Designing a nanobody against a bacteriocin immunity protein

The target is a bacteriocin immunity protein from Latilactobacillus, a kind of protein that protects a bacterium from its own antimicrobial peptide. The site is a mostly helical surface with neighbouring loops, and it mixes aromatic, aliphatic and charged side chains.

Target sequence: MTNQEIAKENIHTLYNSLMAHPDKSNALLDITDVLSQVYLTLETAKNPEVLVNRLANYIYSVGFGKIHLNKSEEQLLIDLGAYGQRAGWNGVYRGDCTSKAEFFNYSDARKYARV

Starting nanobody: QVQLVESGGGLVQAGGSLRLSCAASGRISSSDVMGWYRQAPGKQRELVAAILEEDFLTYGDFVKGRFTISRGNAKNTVYLQMNSLSVEDTAVYYCAAIHRRRVTGSIRSEDAWSYWGQGTQVTVSS

Here is the predicted structure of the unmutated complex.
């Protein structure tokens, strides 16, 4: 398996593990929404290592003090972080890592909700 | 293009079960995303379930383990098994789809989906 295929499998496994939690906090649901979005877009991402770096940082930031990861979930997140570090210094995300919206793009205006 | 036809709706007593079916025709594959939405009178359309892959599933918060989405053997059919139904589940249920390569927004948002069925009525009586 390629490193990208391994990352996709780890995203999938982490998603399913989090969805098995008995309580669905807002933080957990935001994290699982972002996990599924990254899963769907990773193969077409311009820079998949940067995208996964942002994902790992998002989960650490949003999940801190709000969700409990078991040991296998912690290992999956560590492995995703390791994949994301392949982006190098210039690819490491330094912006607001709590923004869910940064994982969604607006290139198709027909997809946006009407107010 | 893709056309979606729902079936299996109807009247059921509270606590009962229904199984909805959605058949897709046209250019759709097992790698494309399919799901179910519902709309109750006076409410916004809301995600019930989506299937990204065979074992990659998402559910609306209100489902609370009562519903299961699955894909049929033909891969162009999806099912929604609905158990422990209550009056609050009364709604028109819509099948939806999007080609995987066209996903640009959250699948929890109705605006992310390209194709919609006509809907099937589910009515839960007390």
């Amino acid at each position: 398996m390629t490193n990208q295929e391994i990352a996709k499998e780890n995203i999938h496994t982490l998603y399913n593990s989090l969805m098995a939690h008995p309580d669905k906090s807002n933080a957990l649901l935001d994290i699982t929404d972002v996990l599924s979005q990254v899963y769907l877009t990773l193969e077409t991402a311009k820079n998949p290592e940067v995208l996964v770096n942002r994902l790992a940082n998002y989960i650490y930031s949003v999940g801190f003090g709000k969700i409990h990861l078991n040991k296998s979930e912690e290992q999956l997140l560590i492995d995703l972080g390791a994949y994301g570090q392949r982006a190098g210094w210039n690819g490491v995300y330094r912006g607001d890592c709590t923004s869910k919206a940064e994982f969604f793009n607006y290139s198709d205006a027909r997809k946006y909700a009407r107010v | 293009q893709v056309q979606l036809v729902e079936s299996g709706g109807g009247l059921v007593q509270a606590g009962g079960s229904l199984r909805l079916s959605c058949a897709a025709s046209g250019r759709i594959s097992s790698s494309d995303v399919m799901g179910w939405y519902r709309q109750a009178p006076g409410k916004q359309r809301e995600l019930v379930a989506a299937i990204l892959e065979e074992d990659f599933l998402t559910y609306g918060d209100f489902v609370k383990g009562r519903f299961t989405i699955s894909r049929g053997n033909a891969k162009n059919t999806v099912y929604l098994q609905m158990n422990s139904l209550s009056v609050e589940d009364t709604a028109v249920y819509y099948c939806a789809a999007i080609h995987r390569r066209r996903v640009t927004g959250s699948i929890r948002s109705e605006d992310a989906w390209s194709y919609w069925g006509q809907g099937t009525q589910v009515t839960v009586s007390s």

All structures and binding effects described here come from computational prediction, with no experiment behind them. Residues are numbered sequentially along each chain, without an antibody numbering scheme. Each step makes one or two replacements in the reference, the best design so far, and is judged against it. The first reference is the starting nanobody, which meets the target mainly through its CDR2 and CDR3 loops.

Step 1 is F56T in CDR2, where the phenylalanine lies against target H12, Y15, S36 and Y39. Predicted affinity is much lower, and the variant has no reliable modelled placement on the target. A small, polar threonine probably cannot fill the space the ring occupies.

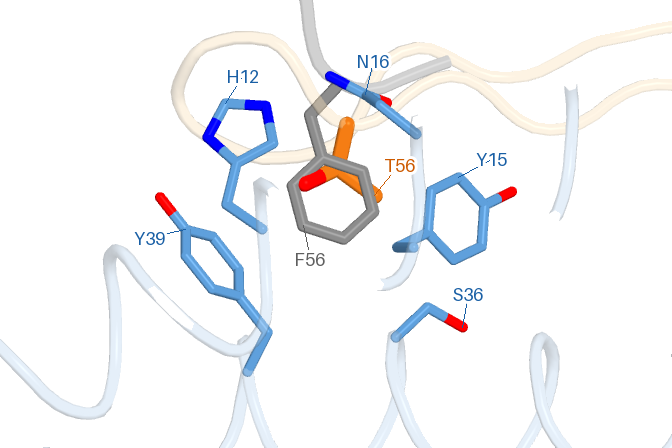
F56T beside target H12, Y15, S36 and Y39, with the old side chain in gray, the new one in orange and target residues in blue. Only one of the repeated predictions is pictured each time, with dashes for its possible hydrogen bonds; the text goes by what most predictions agree on, which may be fewer bonds.

Step 2 combines D55Q in CDR2 with D111Y in CDR3. Binder D55 hydrogen bonds to target H12 and has a backbone hydrogen bond with target N16, while D111 has no consistent partner. The pair is expected to reduce affinity greatly. No dependable complex emerges, and the effects of the two replacements cannot be separated.

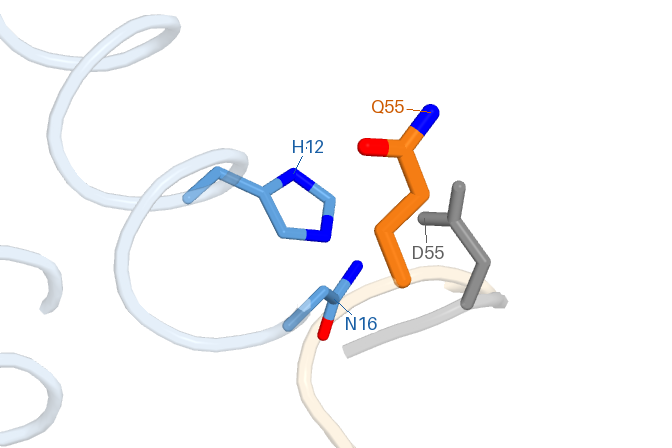
D55Q with target H12 and N16.

Step 3 makes R100K in CDR3. The arginine rests on target L40 and sits near the like charge of target K8. Predicted affinity increases greatly, and this variant becomes the reference. The lysine has no persistent target contact, and binder D55 loses its hydrogen bond to target H12. Eased repulsion from K8 may contribute, but lysine is also positive, so the contacts explain the gain only in part.

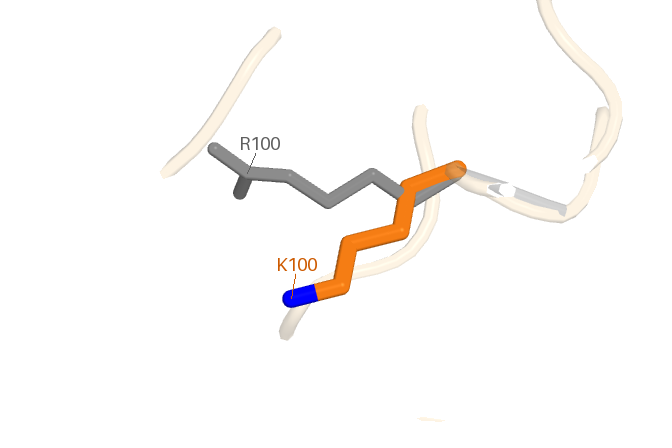
R100K, with no target residue near enough to be drawn.

Step 4 pairs Y59D in CDR2 with S109L in CDR3. The tyrosine has no regular contact with the target, and the serine only grazes target D108. Predicted affinity decreases sharply. The binding arrangement becomes uncertain, and either replacement could be responsible.

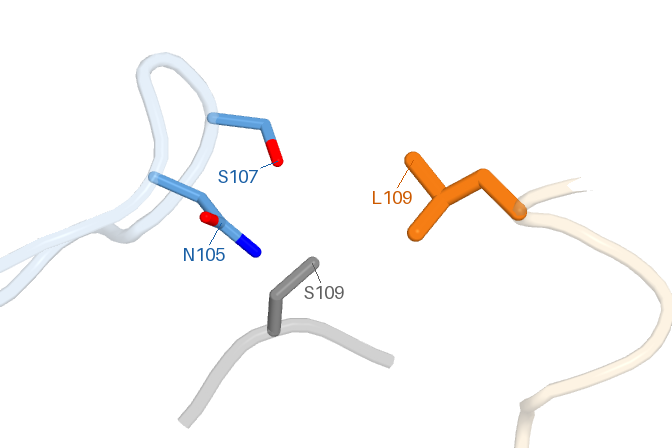
S109L with target N105 and S107.

Step 5 is T104L, at a CDR3 threonine that just brushes target T41. Predicted affinity is far lower. The leucine makes a backbone hydrogen bond with target N105, which does not account for the loss. Threonine branches close to the backbone and may favor a loop shape that leucine does not.

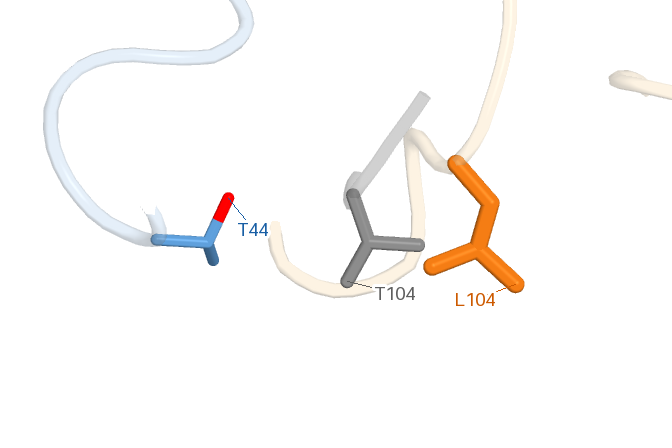
T104L with target T44.

Step 6, F56G, returns to the binder ring that sits among target H12, Y15, S36 and Y39. This replacement is expected to reduce affinity severely, and it leaves no well-defined complex. Glycine removes the side chain and loosens the backbone. As with threonine, the likely cost is the missing ring.

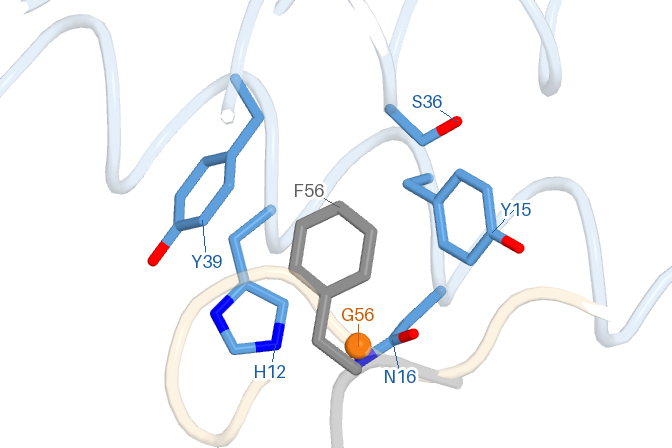
F56G with target H12, Y15, S36 and Y39.

Step 7 makes S109H alone, at the CDR3 serine that skims target D108. Predicted affinity is higher, so H109 joins K100 in the reference. The histidine lies against target Y112. Its flat ring probably reaches an aromatic surface that serine is too short to use.

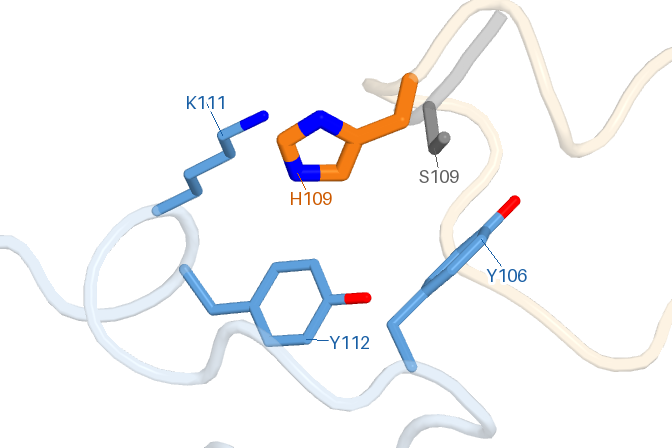
S109H with target Y106, K111 and Y112.

Step 8, H109A, replaces that same histidine next to target Y112. Predicted affinity decreases steeply, and the nanobody can no longer be placed with confidence. The result supports a role for the ring, although that alone does not explain why the earlier serine allows a defined complex and alanine does not.

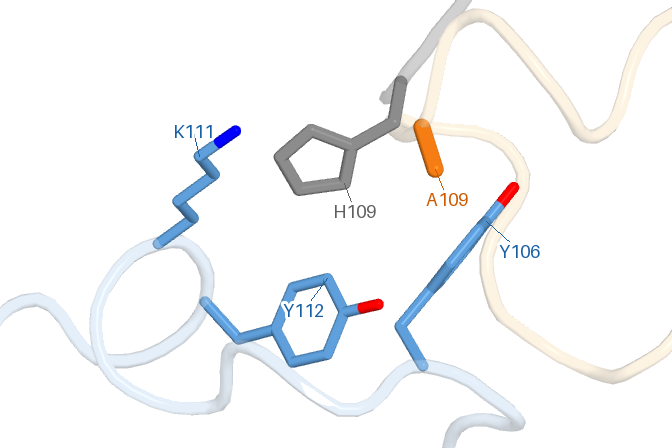
H109A with target Y106, K111 and Y112.

Step 9 brings together S29D in CDR1 and T58V in CDR2. The serine has no lasting target contact, while the threonine hydrogen bonds to target Y15. The pair is expected to enhance affinity, and both replacements enter the reference. Binder D29 still has no steady partner, and V58 lightly touches target Y15 and S36. Elsewhere, binder L52 loses a contact with target S36, and binder K100, close to target K8 in the preceding reference, is no longer near it. Valine may suit the neighbouring tyrosine ring, or the charges may be better arranged, but neither replacement can be credited alone.

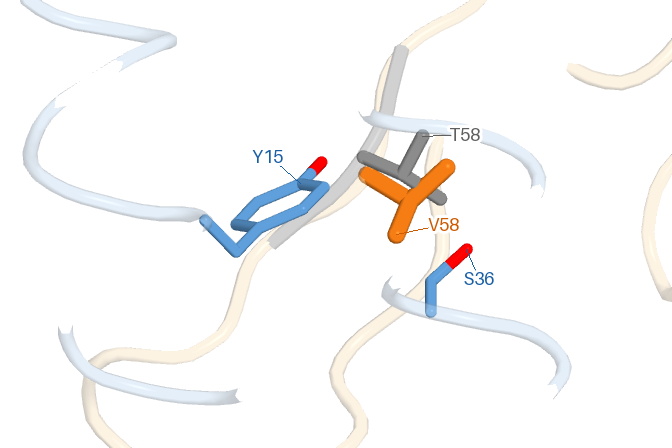
T58V with target Y15 and S36.

Step 10 is D111S, at a CDR3 aspartate with no consistent target partner. Predicted affinity is lower. The serine has no partner either, but binder S106 gains a backbone hydrogen bond with target D108, and binder R108 stops packing against target D33. The aspartate may therefore help indirectly by shaping the loop, which would also fit step 2.

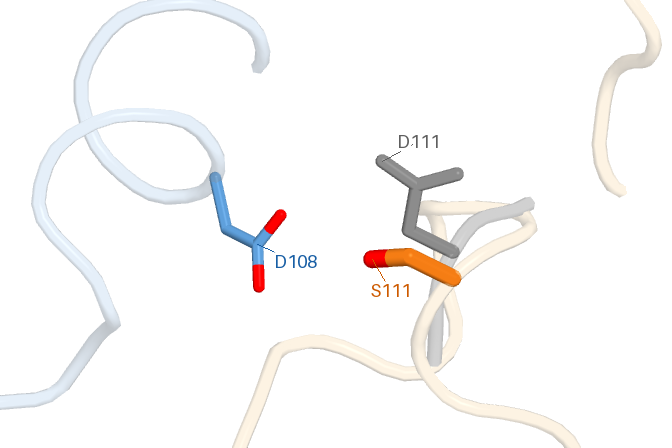
D111S with target D108.

Step 11 makes V33Y in CDR1, where the valine only just reaches target L40. A large decrease in predicted affinity follows. The tyrosine packs against target Y39 and L40, and binder L52 also meets Y39, but the nanobody shifts. Binder T104 and G105 lose their backbone hydrogen bonds with target Q37, and binder R108 loses its packing against target D33. The extra bulk seems to gain local contact at the price of unseating CDR3.

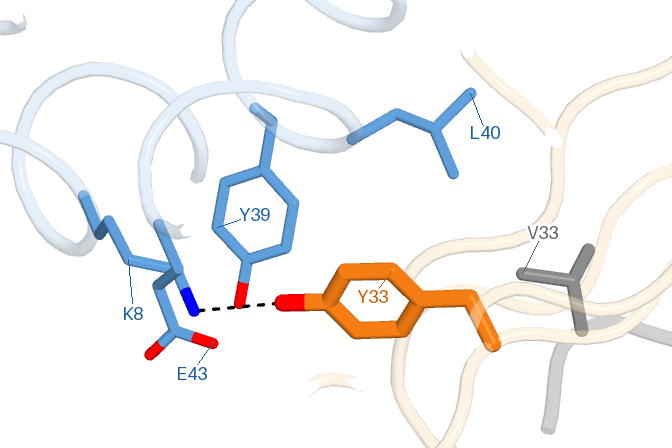
V33Y with target K8, Y39, L40 and E43.

Step 12 changes two CDR2 neighbours, with F56Y and L57D. The phenylalanine contacts target H12, Y15, S36 and Y39, and the leucine has a backbone hydrogen bond with Y15. Predicted affinity is much lower, with no trustworthy arrangement to inspect. Both replacements add polar groups that could be costly to bury, but this step cannot apportion the loss.

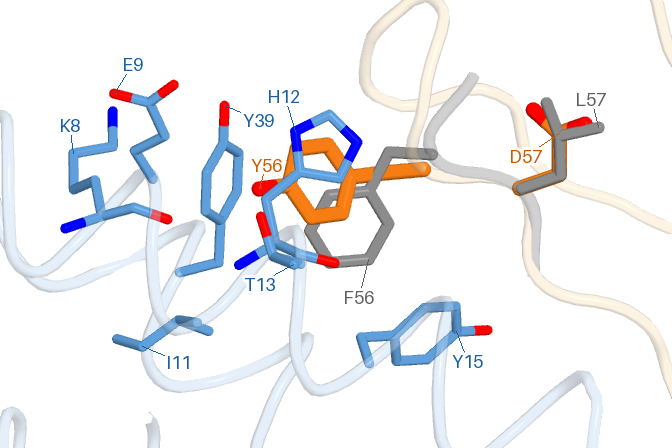
F56Y and L57D with nearby target residues, including H12, Y15 and Y39.

Step 13 is D55S. In the current reference, this aspartate has backbone hydrogen bonds with target H12 and N16 and again has a further hydrogen bond to H12. Predicted affinity is essentially unchanged, and the reference keeps D55. The serine only grazes H12. Also lost are the contacts of binder E53, L57 and I107 with target H12, Y15 and L40, respectively. In exchange, binder E53 forms a salt bridge with target K8, and binder V33 and L52 pack against target L40 and Y39, respectively. The gains and losses plausibly cancel.

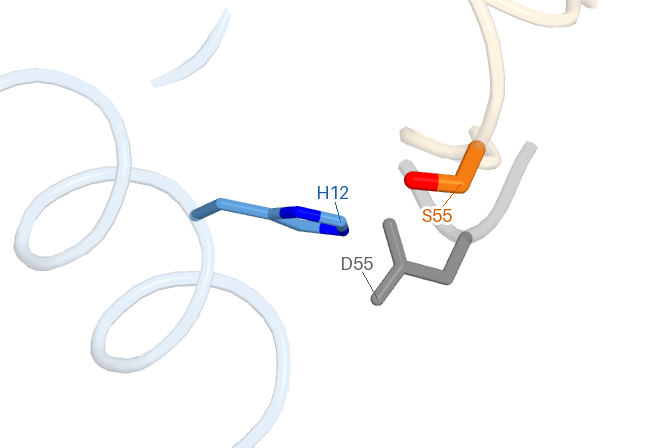
D55S with target H12.

Step 14, L52I, alters a CDR2 leucine that rests against target L40. Predicted affinity stays about level, and the replacement is not carried forward. Isoleucine contacts both target Y39 and L40. Binder E53 gains a salt bridge with target K8 but nears the like charge of target E43, binder K100 approaches K8, and binder D55 loses hydrogen bonds with target H12 and N16. Either aliphatic side chain appears adequate for this hydrophobic patch.

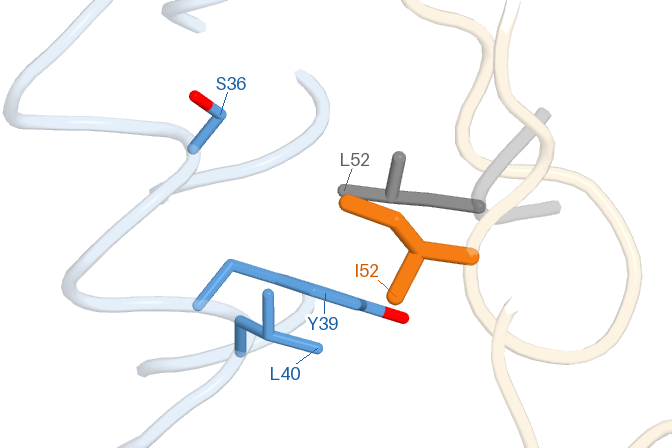
L52I with target S36, Y39 and L40.

Step 15 makes F56Y by itself, adding a hydroxyl to the ring that meets target H12, Y15, S36 and Y39. It is expected to reduce affinity greatly, and no reliable complex is modelled. A large loss thus does not require the L57D of step 12. Taken with threonine and glycine, tyrosine suggests a snug site that needs a nonpolar ring and has no room or partner for a hydroxyl.

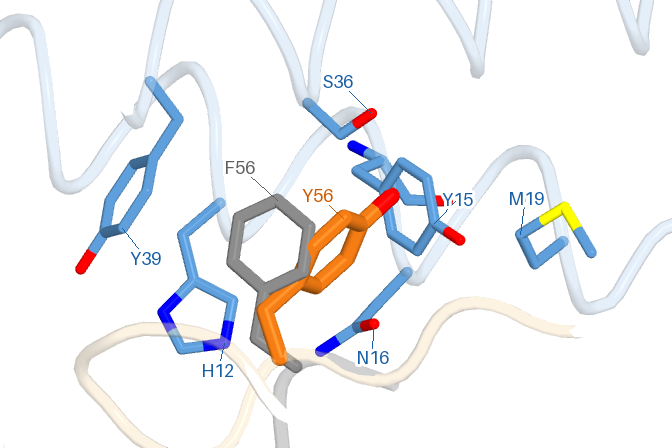
F56Y with target H12, Y15, M19, S36 and Y39.

Step 16 is E53M in CDR2. The glutamate lies along target H12 and Y39 and hydrogen bonds to Y39. Predicted affinity decreases sharply. Methionine keeps only the H12 contact, and the nanobody moves. Binder D55 and T104 lose hydrogen bonds with target H12 and Q37, respectively, and binder H109 leaves target Y112. The carboxylate's bond to Y39 probably helps set the orientation of both loops.

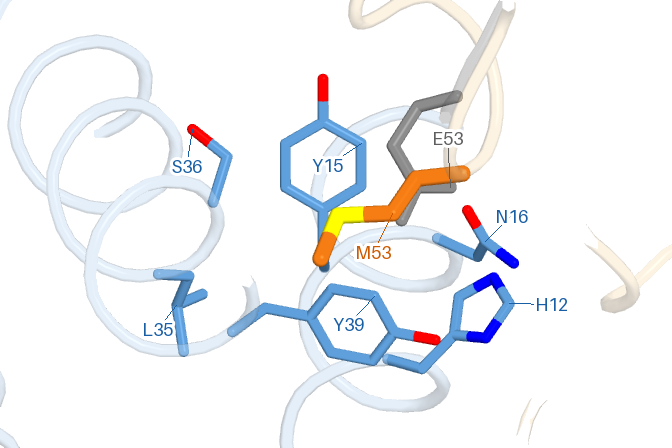
E53M with target H12, Y15, S36 and Y39.

The best design overall is the reference from step 9, carrying S29D, T58V, R100K and S109H. Its predicted affinity is much higher than that of the starting nanobody, and its interface is modelled with confidence.

Final sequence: QVQLVESGGGLVQAGGSLRLSCAASGRIDSSDVMGWYRQAPGKQRELVAAILEEDFLVYGDFVKGRFTISRGNAKNTVYLQMNSLSVEDTAVYYCAAIHKRRVTGSIRHEDAWSYWGQGTQVTVSS

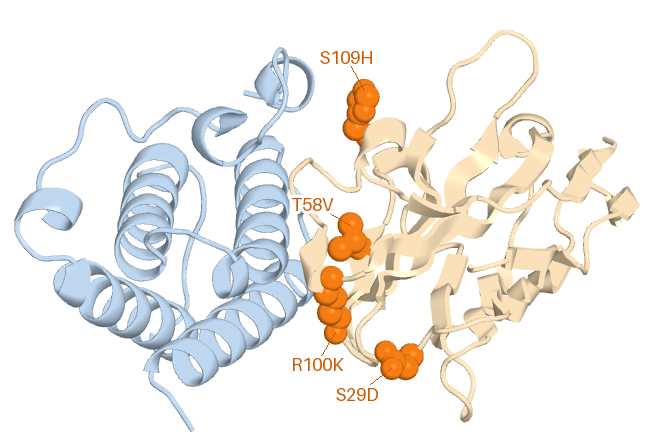
The whole final complex, with the target in pale blue, the binder in pale orange and side chains that differ from the start as orange spheres.

The predictions favor a binder whose CDR2 fits closely against target H12, Y15, S36 and Y39. That means phenylalanine at binder position 56 and a hydrogen-bonding glutamate at 53, supported by backbone hydrogen bonds at 55 and 57. Position 55 accepts serine as well as aspartate. Target L40 is covered by aliphatic binder side chains: leucine or isoleucine at 52, together with V103 and I107.

In CDR3, the predictions favor lysine over arginine at 100, threonine at 104, aspartate at 111, and a histidine ring at 109 facing target Y112. The best model also has backbone hydrogen bonds from binder T104 and G105 to target Q37, and salt bridges from binder R108 to target D33 and from framework D61 to target R114, though no step tests those bridges directly. Binder D29 and V58 are supported only as a pair. The replacements to avoid are those that shrink the ring at 56 or add a hydroxyl to it, remove the ring at 109, trade the carboxylate at 53 for a nonpolar group, or put a bulkier side chain at 33 or 104.